Substitutions in a minibinder against a DUF6527 family protein

The target is a DUF6527 family protein from Bacteroidota.

Target sequence: MKNERFVTTFVEYMPKEIDDMVLYISMENKICIHLCACGCKEKVVTRLSPKDWNLFYDGKELTMFPSIGNWNFKCRSHYWIRKNMFVFIPEEKKKKKRFFFW

Starting binder sequence: MKKKKKLKSFSAEIRKSKDKNDMNLILELHYDDDDDDDDDKVVIILKDKEAVENFFKTIIESYEKSGGKKREKMMKKIYKKVMKQLEKLQ

Here is the predicted structure of the unmutated complex.
Amino acid sequence: MKNERFVTTFVEYMPKEIDDMVLYISMENKICIHLCACGCKEKVVTRLSPKDWNLFYDGKELTMFPSIGNWNFKCRSHYWIRKNMFVFIPEEKKKKKRFFFW
Amino acid sequence: MKKKKKLKSFSAEIRKSKDKNDMNLILELHYDDDDDDDDDKVVIILKDKEAVENFFKTIIESYEKSGGKKREKMMKKIYKKVMKQLEKLQ
């Protein structure tokens, strides 16, 4: 993944088409939407509430708590949103299968 | 279609971090709450006064660009009240 920063935008209504590398925030609907950080183009919806996701803002860049786990996506991506970047969480991989030949 | 939830009120609290000399503003936006506990609020944590100013500037500019005058006006009101609270705590 490139070290690119996504753009944050506050919207009254979510657009029909979600652009890559943009985090859309609707305060009225209490959700954020972005396209999965892995590049699979799946929409990720994060609900803003004390029990779900919270926003932290350091004066320039946005961080969300907690991490995002897309376990229902084929990619099963797991990452933080920190300082306008997606930071993938290295999972303890299920043992590298040496089936290699794997 | 889902109903839009209306922002009903807000509260702001400034709290210093016990571990650092950092100041955090905890802004709680309260929406219509028919039956839920805390599910109808959004918590935003702002690191310091500059973060507060930049956060509101960003939201207000976003609403200006999209033509959301009602929301722009509301955020300006909230911003003024928050800044008054910050002044009292100095």

All structures and binding effects here are computed rather than measured, and may be mistaken.

Q: Would a mutant changing the binder's aspartate 48 to serine be preferred over the starting design?

A: No, the start is predicted to bind far better and remains the working design. Binder Asp48 sits in a loop without lasting target contact, and the mutant cannot be placed reliably on the target. The contacts do not explain the loss.

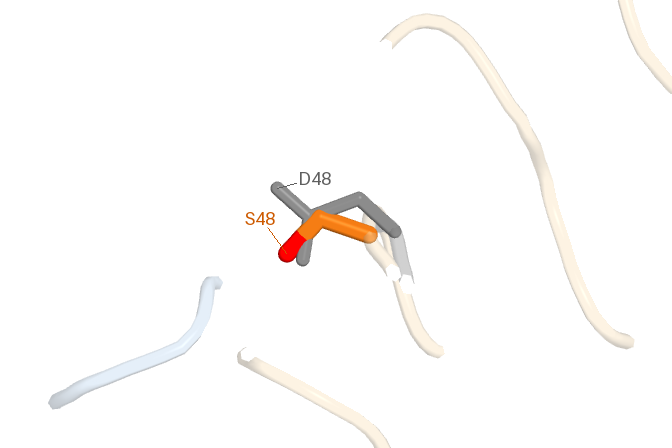
Aspartate 48 to serine, with the old side chain gray and the new one orange; target residues, otherwise blue, are too distant to appear. Only one of the repeated predictions is pictured each time, with dashes for its possible hydrogen bonds; the discussion ignores those that don't recur across predictions.

Q: Are valine 42 to isoleucine, asparagine 54 to isoleucine and threonine 58 to lysine together expected to enhance or reduce affinity?

A: They are expected to enhance it greatly, and this becomes the working design. In the binder's third strand, Ile42 keeps valine's contacts with target Lys30 and Leu48 and adds Met27. In the first helix, Ile54 stays against target Tyr57 and trades a hydrogen bond to Gly59 for packing, while Lys58 lies against target Phe10 as threonine did. Binder Phe55 and Ile59 also reach target Met27. Fuller nonpolar packing may be the reason, though no single substitution can be credited.

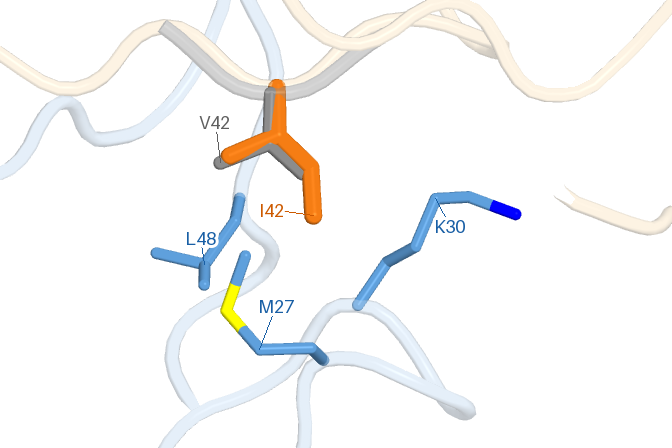
Valine 42 to isoleucine, with target Met27, Lys30 and Leu48.

Q: Do asparagine 24 to tryptophan, lysine 41 to methionine and serine 66 to asparagine help or hurt?

A: Neither, by prediction, so they are dropped. The loop tryptophan finds no lasting partner, and methionine rests on target Pro50 as lysine did. Binder residue 66 exchanges its hydrogen bond to target Glu12 for one to the backbone of target Phe10.

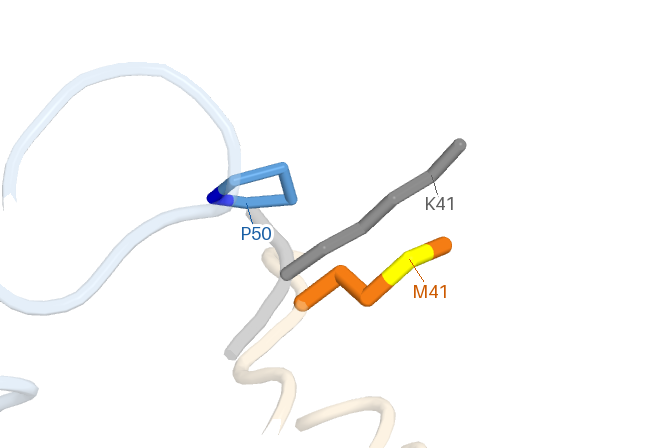
Lysine 41 to methionine, with target Pro50.

Q: Would a mutant with lysine 4 to histidine, tyrosine 31 to tryptophan and aspartate 38 to leucine be preferred?

A: No, the working design is predicted to bind better. Binder His4 gains a hydrogen bond to target Tyr13, but Leu38 largely loses aspartate's contacts with target Pro50 and Lys51. In the binder's second strand, Trp31 turns to target Glu28, abandoning tyrosine's packing on Lys30 and hydrogen bond to the Met27 backbone. The larger ring may fit less well.

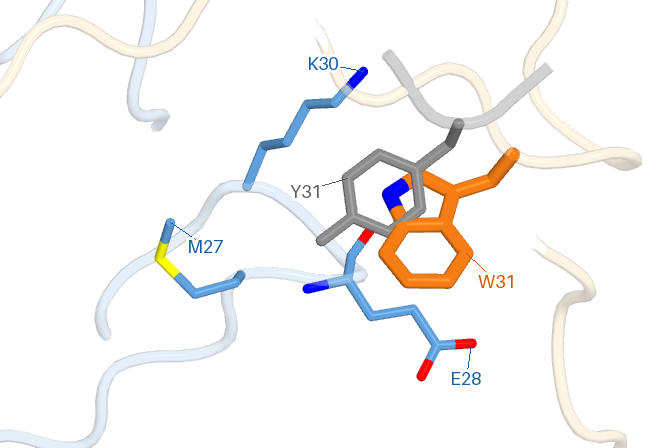
Tyrosine 31 to tryptophan, with target Met27, Glu28 and Lys30 and the old binder overlaid on the new pose.

Q: Is lysine 4 to isoleucine expected to enhance or reduce affinity?

A: It is expected to do neither, and is not kept. Neither side chain holds on to the target from this loop, which probably makes the charge dispensable.

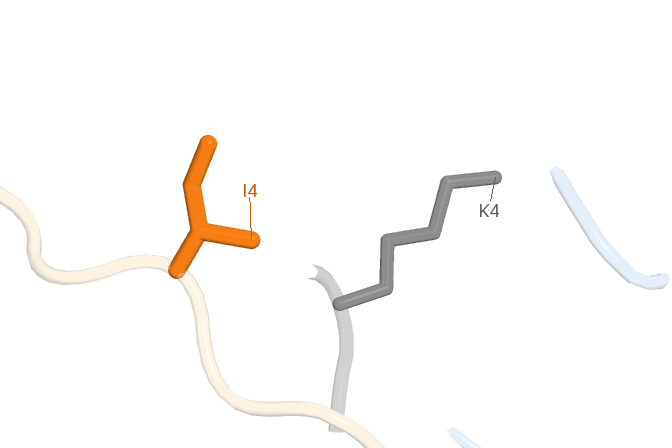
Lysine 4 to isoleucine, overlaid, with no target residue near enough to draw.

Q: Does serine 9 to isoleucine help or hurt?

A: It helps predicted binding and joins the working design. Serine had no stable target contact from this loop, whereas isoleucine settles against target Met27, plausibly because a branched hydrocarbon suits methionine's nonpolar side chain. Binder Tyr31 also gains packing on that methionine, and binder Lys8 on target Glu28, although some contact with target Pro50 and Glu12 goes.

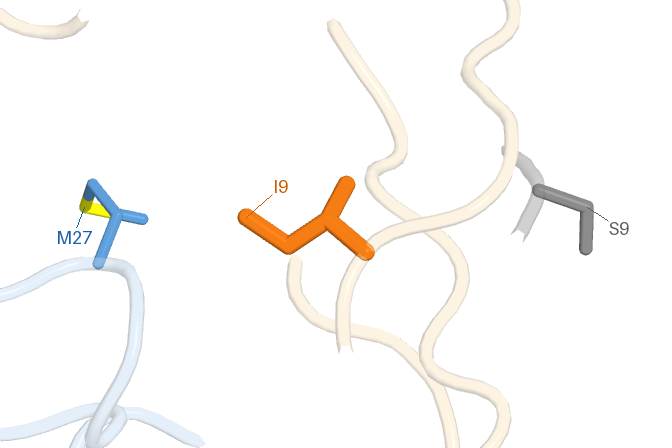
Serine 9 to isoleucine, overlaid, with target Met27.

Q: Would a mutant with lysine 5 to glutamate, isoleucine 54 to lysine and serine 62 to alanine be preferred?

A: No; predicted binding is about equal, and the working design stays. Binder residue 5 remains unengaged, Lys54 still lies against target Tyr57 and Gly59, and alanine covers target Phe10 and Val11 as serine did. Lysine's hydrocarbon stem may stand in for isoleucine.

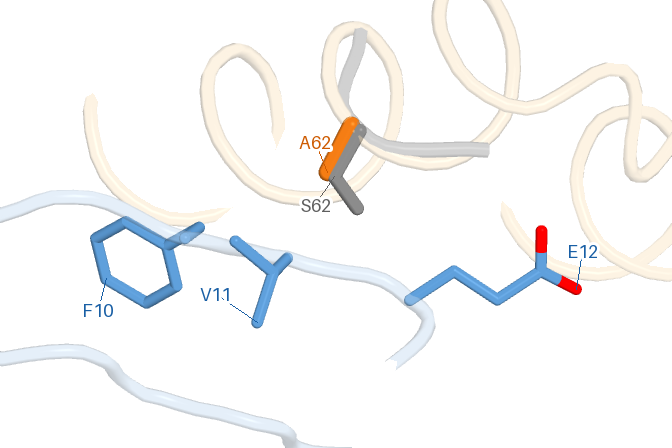
Serine 62 to alanine, with target Phe10, Val11 and Glu12.

Q: Are lysine 5 to aspartate, isoleucine 44 to arginine and isoleucine 54 to lysine expected to enhance or reduce affinity?

A: They are expected to reduce it sharply, and are discarded. No trustworthy bound structure emerges. Binder Ile44, in the third strand, had rested against target Met27 and Leu55. Since the previous mutant tolerated Lys54 and an acid at position 5, the likeliest cause is arginine's bulk and charge in this nonpolar spot.

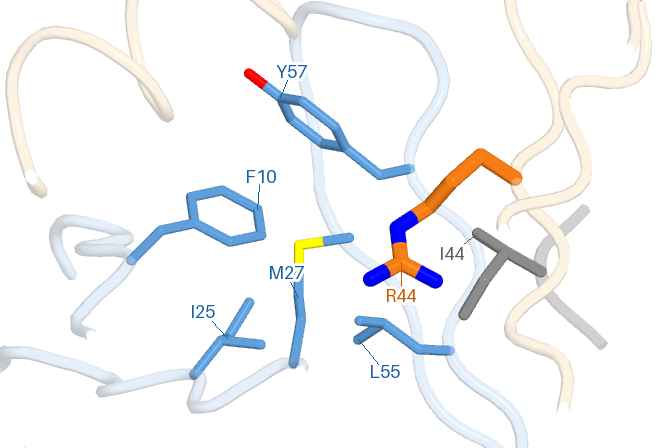
Isoleucine 44 to arginine, with target Phe10, Ile25, Met27, Leu55 and Tyr57.

Q: Do isoleucine 9 to serine, tyrosine 31 to tryptophan and lysine 47 to methionine help or hurt?

A: They hurt predicted binding badly and are not kept. Binder residues 9 and 31 both let go of target Met27, although tryptophan still touches target Lys30. Binder Met47 preserves lysine's contacts with target Phe56, Tyr57 and Asp58, so suspicion falls on the other two substitutions.

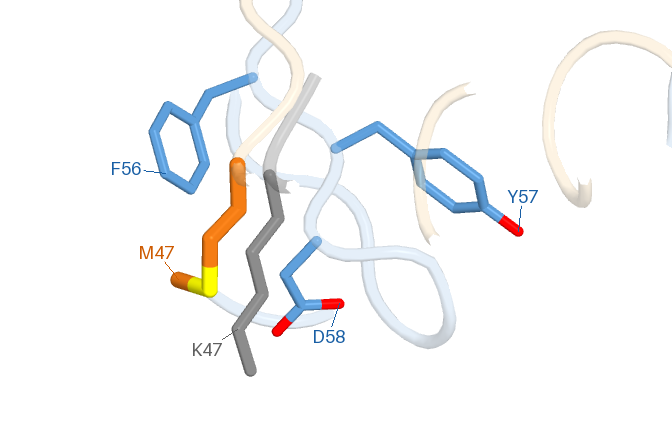
Lysine 47 to methionine, with target Phe56, Tyr57 and Asp58.

Q: Would a mutant with lysine 5 to alanine, leucine 29 to aspartate and lysine 58 to valine be preferred?

A: No, the working design is predicted to bind far better. Binder residue 5 stays unengaged, and Val58 only grazes target Phe10, where lysine had packed. Binder Asp29 forms a salt bridge with target Lys30, but replaces a leucine at the edge of target Met27, and binder Tyr31 loses its hold on that methionine. A new charge pair may not repay disturbed packing.

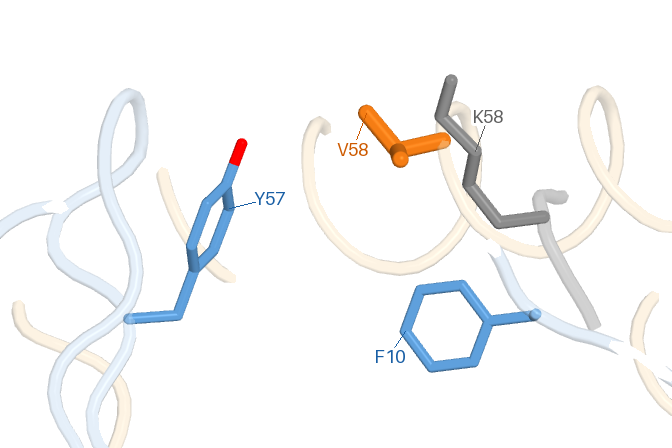
Lysine 58 to valine, with target Phe10 and Tyr57.

Q: Is isoleucine 9 to asparagine expected to enhance or reduce affinity?

A: It is expected to reduce it, so isoleucine stays. Asparagine is similar in size but polar, and it loses target Met27, while binder Lys8 slips off target Glu28. This lone substitution supports the idea that position 9 needs a nonpolar side chain.

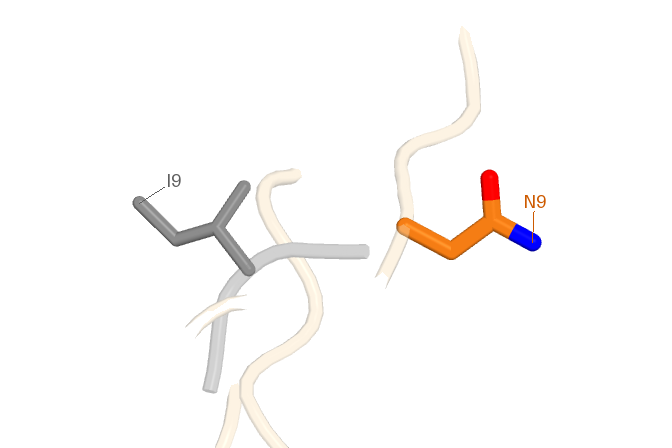
Isoleucine 9 to asparagine, overlaid, with no target residue near enough to draw.

Q: Do isoleucine 42 to valine, lysine 58 to arginine and arginine 71 to leucine help or hurt?

A: Neither, as modelled, and the working design stands. Valine retains target Met27, Lys30 and Leu48. Binder Arg58 stays on target Phe10 and adds hydrogen bonds to Thr8 and Tyr57. In the binder's second helix, Leu71 gives up salt bridges to target Glu12 and Glu28, and elsewhere Ile9 leaves target Met27. Gains and losses may cancel.

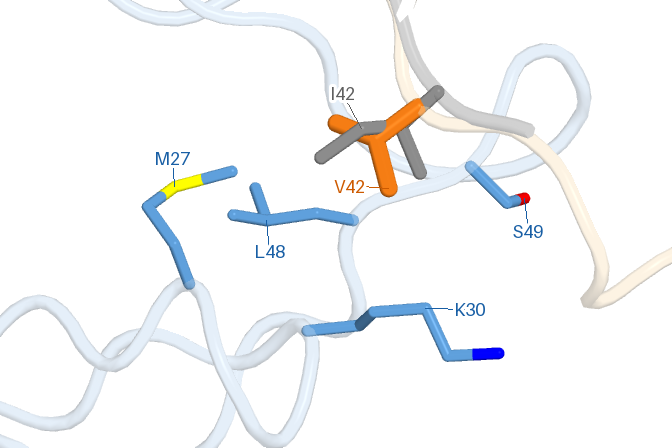
Isoleucine 42 to valine, with target Met27, Lys30, Leu48 and Ser49.

Q: Would a mutant with tyrosine 31 to aspartate, aspartate 39 to asparagine and isoleucine 54 to lysine be preferred?

A: No, the working design has far better computed binding. Binder Asp31 loses tyrosine's hydrogen bond and ring packing, and binder Ile9 and Ile59 also part from target Met27. Loop residue Asn39 loses a backbone hydrogen bond to target Lys30, while Lys54 keeps isoleucine's contacts. Uncovering the target's methionine is a plausible cause.

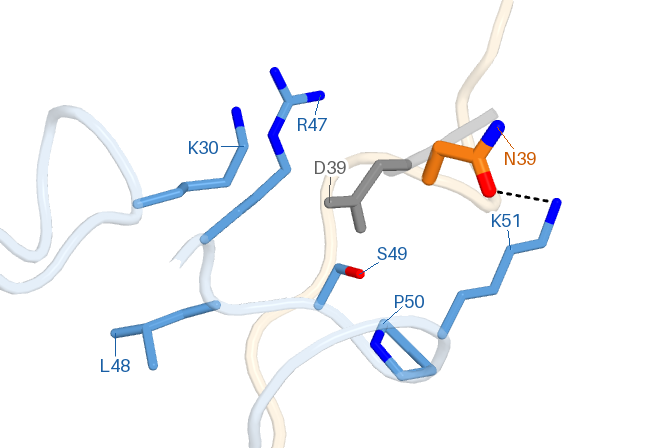
Aspartate 39 to asparagine, with target Lys30 and Arg47 through Lys51.

Q: Are leucine 7 to proline, isoleucine 44 to valine and serine 62 to alanine expected to enhance or reduce affinity?

A: They are expected to enhance it, and all three enter the working design. Their own contacts explain little: proline brushes target Glu28 where leucine had no partner, valine draws back from target Met27 and Leu55, and alanine keeps target Phe10 and Val11. Elsewhere, binder Lys8 gains a backbone hydrogen bond to target Glu28, binder Tyr63 packs against that glutamate, and binder Asp33 pairs with target Lys30. Proline may stiffen the loop favorably, but it is not tested alone.

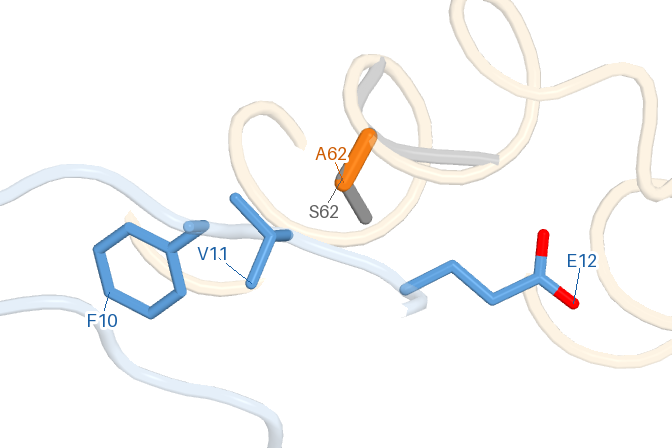
Serine 62 to alanine, with target Phe10, Val11 and Glu12.

Q: Do leucine 46 to threonine, tyrosine 63 to phenylalanine and serine 66 to arginine help or hurt?

A: They hurt greatly in the prediction and are dropped. Threonine swaps leucine's packing on target Tyr57 for a hydrogen bond to its backbone. Binder Phe63 and Arg66 still touch the target but lose hydrogen bonds to its Glu28 and Glu12, respectively, and binder Lys8 detaches. The hydroxyls may matter, as may the leucine.

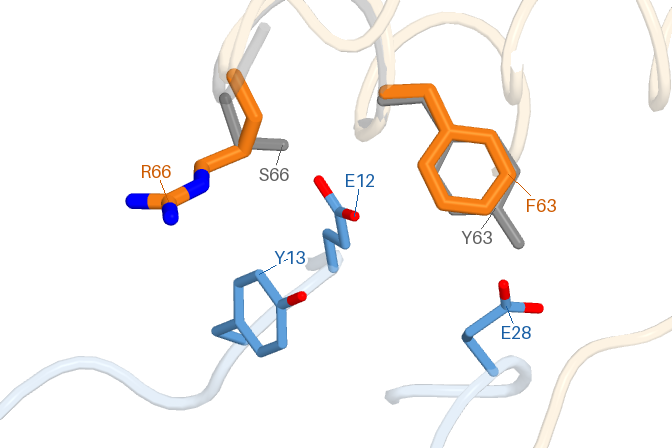
Tyrosine 63 to phenylalanine and serine 66 to arginine, with target Glu12, Tyr13 and Glu28.

Q: Would a mutant with isoleucine 9 to asparagine, leucine 46 to isoleucine and phenylalanine 55 to tyrosine be preferred?

A: No, the working design is predicted to bind better. Binder Asn9 and Tyr55 both lose target Met27, though the ring keeps target Phe10 and Tyr57. Binder Ile46 scarcely reaches target Tyr57, where leucine had packed. Asparagine was unfavorable alone, so the other two may add little harm.

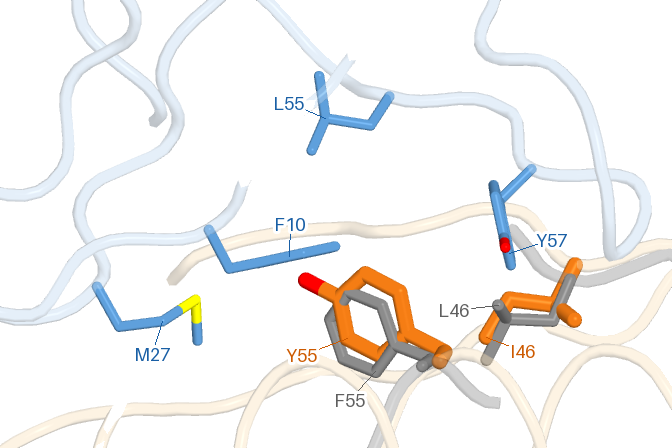
Phenylalanine 55 to tyrosine and leucine 46 to isoleucine, with target Phe10, Met27, Leu55 and Tyr57.

Q: Are methionine 23 to leucine, isoleucine 45 to valine and serine 66 to asparagine expected to enhance or reduce affinity?

A: They are expected to do neither, and are left behind. Binder residue 23 remains off the interface. Valine keeps the packing on target Phe56 and the backbone hydrogen bonds with Leu55 and Tyr57, as expected of a strand-favoring residue. Asparagine, like serine, hydrogen-bonds to target Glu12.

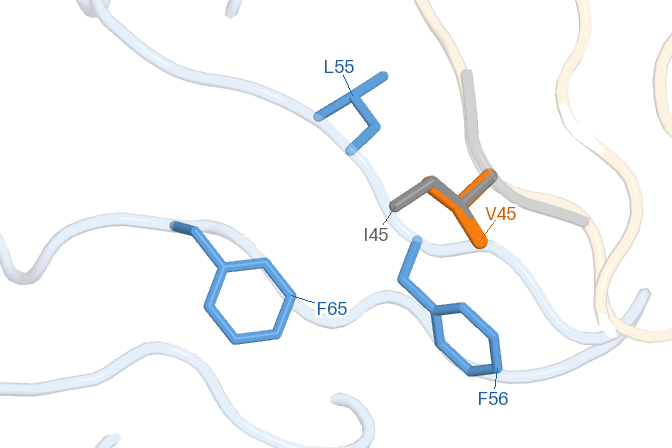
Isoleucine 45 to valine, with target Leu55, Phe56 and Phe65.

Q: Do phenylalanine 55 to isoleucine, alanine 62 to phenylalanine and tyrosine 63 to lysine help or hurt?

A: They severely hurt modelled binding and are discarded. Along the binder's first helix, Ile55 loses target Met27, Lys63 loses target Glu12 and Glu28, and the bulky Phe62 spreads onto target Glu12, which binder Ser66 releases. Crowding and lost aromatic packing could both contribute.

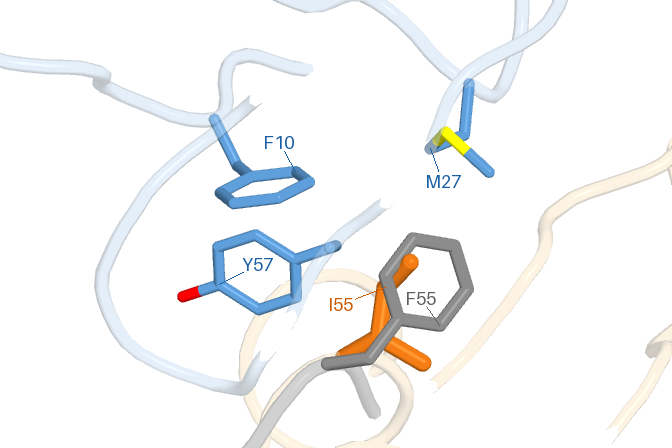
Phenylalanine 55 to isoleucine, with target Phe10, Met27 and Tyr57.

Q: Would a mutant with aspartate 35 to glutamate, aspartate 39 to histidine and lysine 47 to isoleucine be preferred?

A: No; neither design is predicted to bind better, so nothing changes. Binder residue 35, previously unengaged, forms a salt bridge with target Arg47, and histidine adds hydrogen bonds to target Arg47 and Asp52. Binder Ile47 loses target Phe56 and the backbone bond with Tyr57, perhaps offsetting those gains.

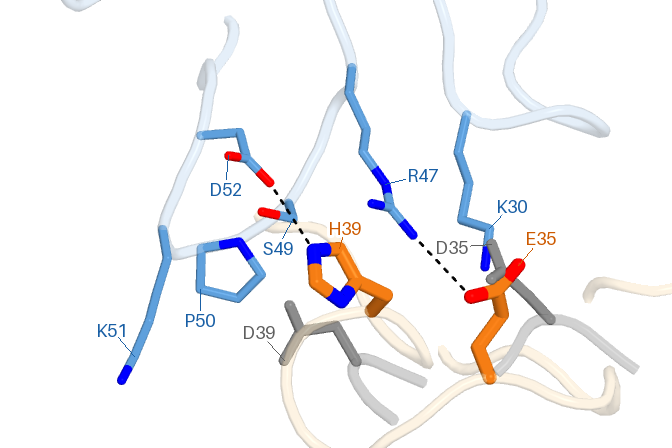
Aspartate 39 to histidine and aspartate 35 to glutamate, with target residues including Lys30, Arg47 and Asp52.

The best design overall is predicted to bind far better than the start, with a confidently modelled interface. It carries Pro7, Ile9, Ile42, Val44, Ile54, Lys58 and Ala62.

Final binder sequence: MKKKKKPKIFSAEIRKSKDKNDMNLILELHYDDDDDDDDDKIVVILKDKEAVEIFFKKIIEAYEKSGGKKREKMMKKIYKKVMKQLEKLQ

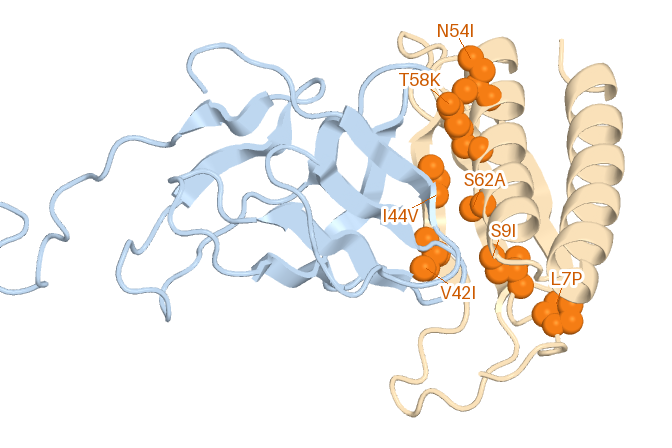
The final complex, with the target pale blue, the binder pale orange and side chains that differ from the start as orange spheres.

The predictions favor a binder that covers target Phe10, Met27 and Tyr57 with nonpolar side chains. Binder Ile9 has the most direct support, joined by Tyr31, Leu46, Phe55 and Ile59. Binder residues 45 and 47 pair with the target's backbone at Leu55 and Tyr57. Either valine or isoleucine serves at binder positions 42 and 45, isoleucine or lysine at 54, lysine or arginine at 58, and a small residue at 62. At the polar rim, the favored design sets Lys8, Tyr63 and a modest hydrogen-bond donor at 66 against target Glu28 and Glu12.

The predictions disfavor polar residues at binder position 9. With less certainty, because the substitutions came in groups, they also disfavor charge at 29 or 44, bulk at 62, and replacing Tyr31, Leu46, Phe55 or Tyr63. They favor keeping binder Asp48 too, although no target contact accounts for it.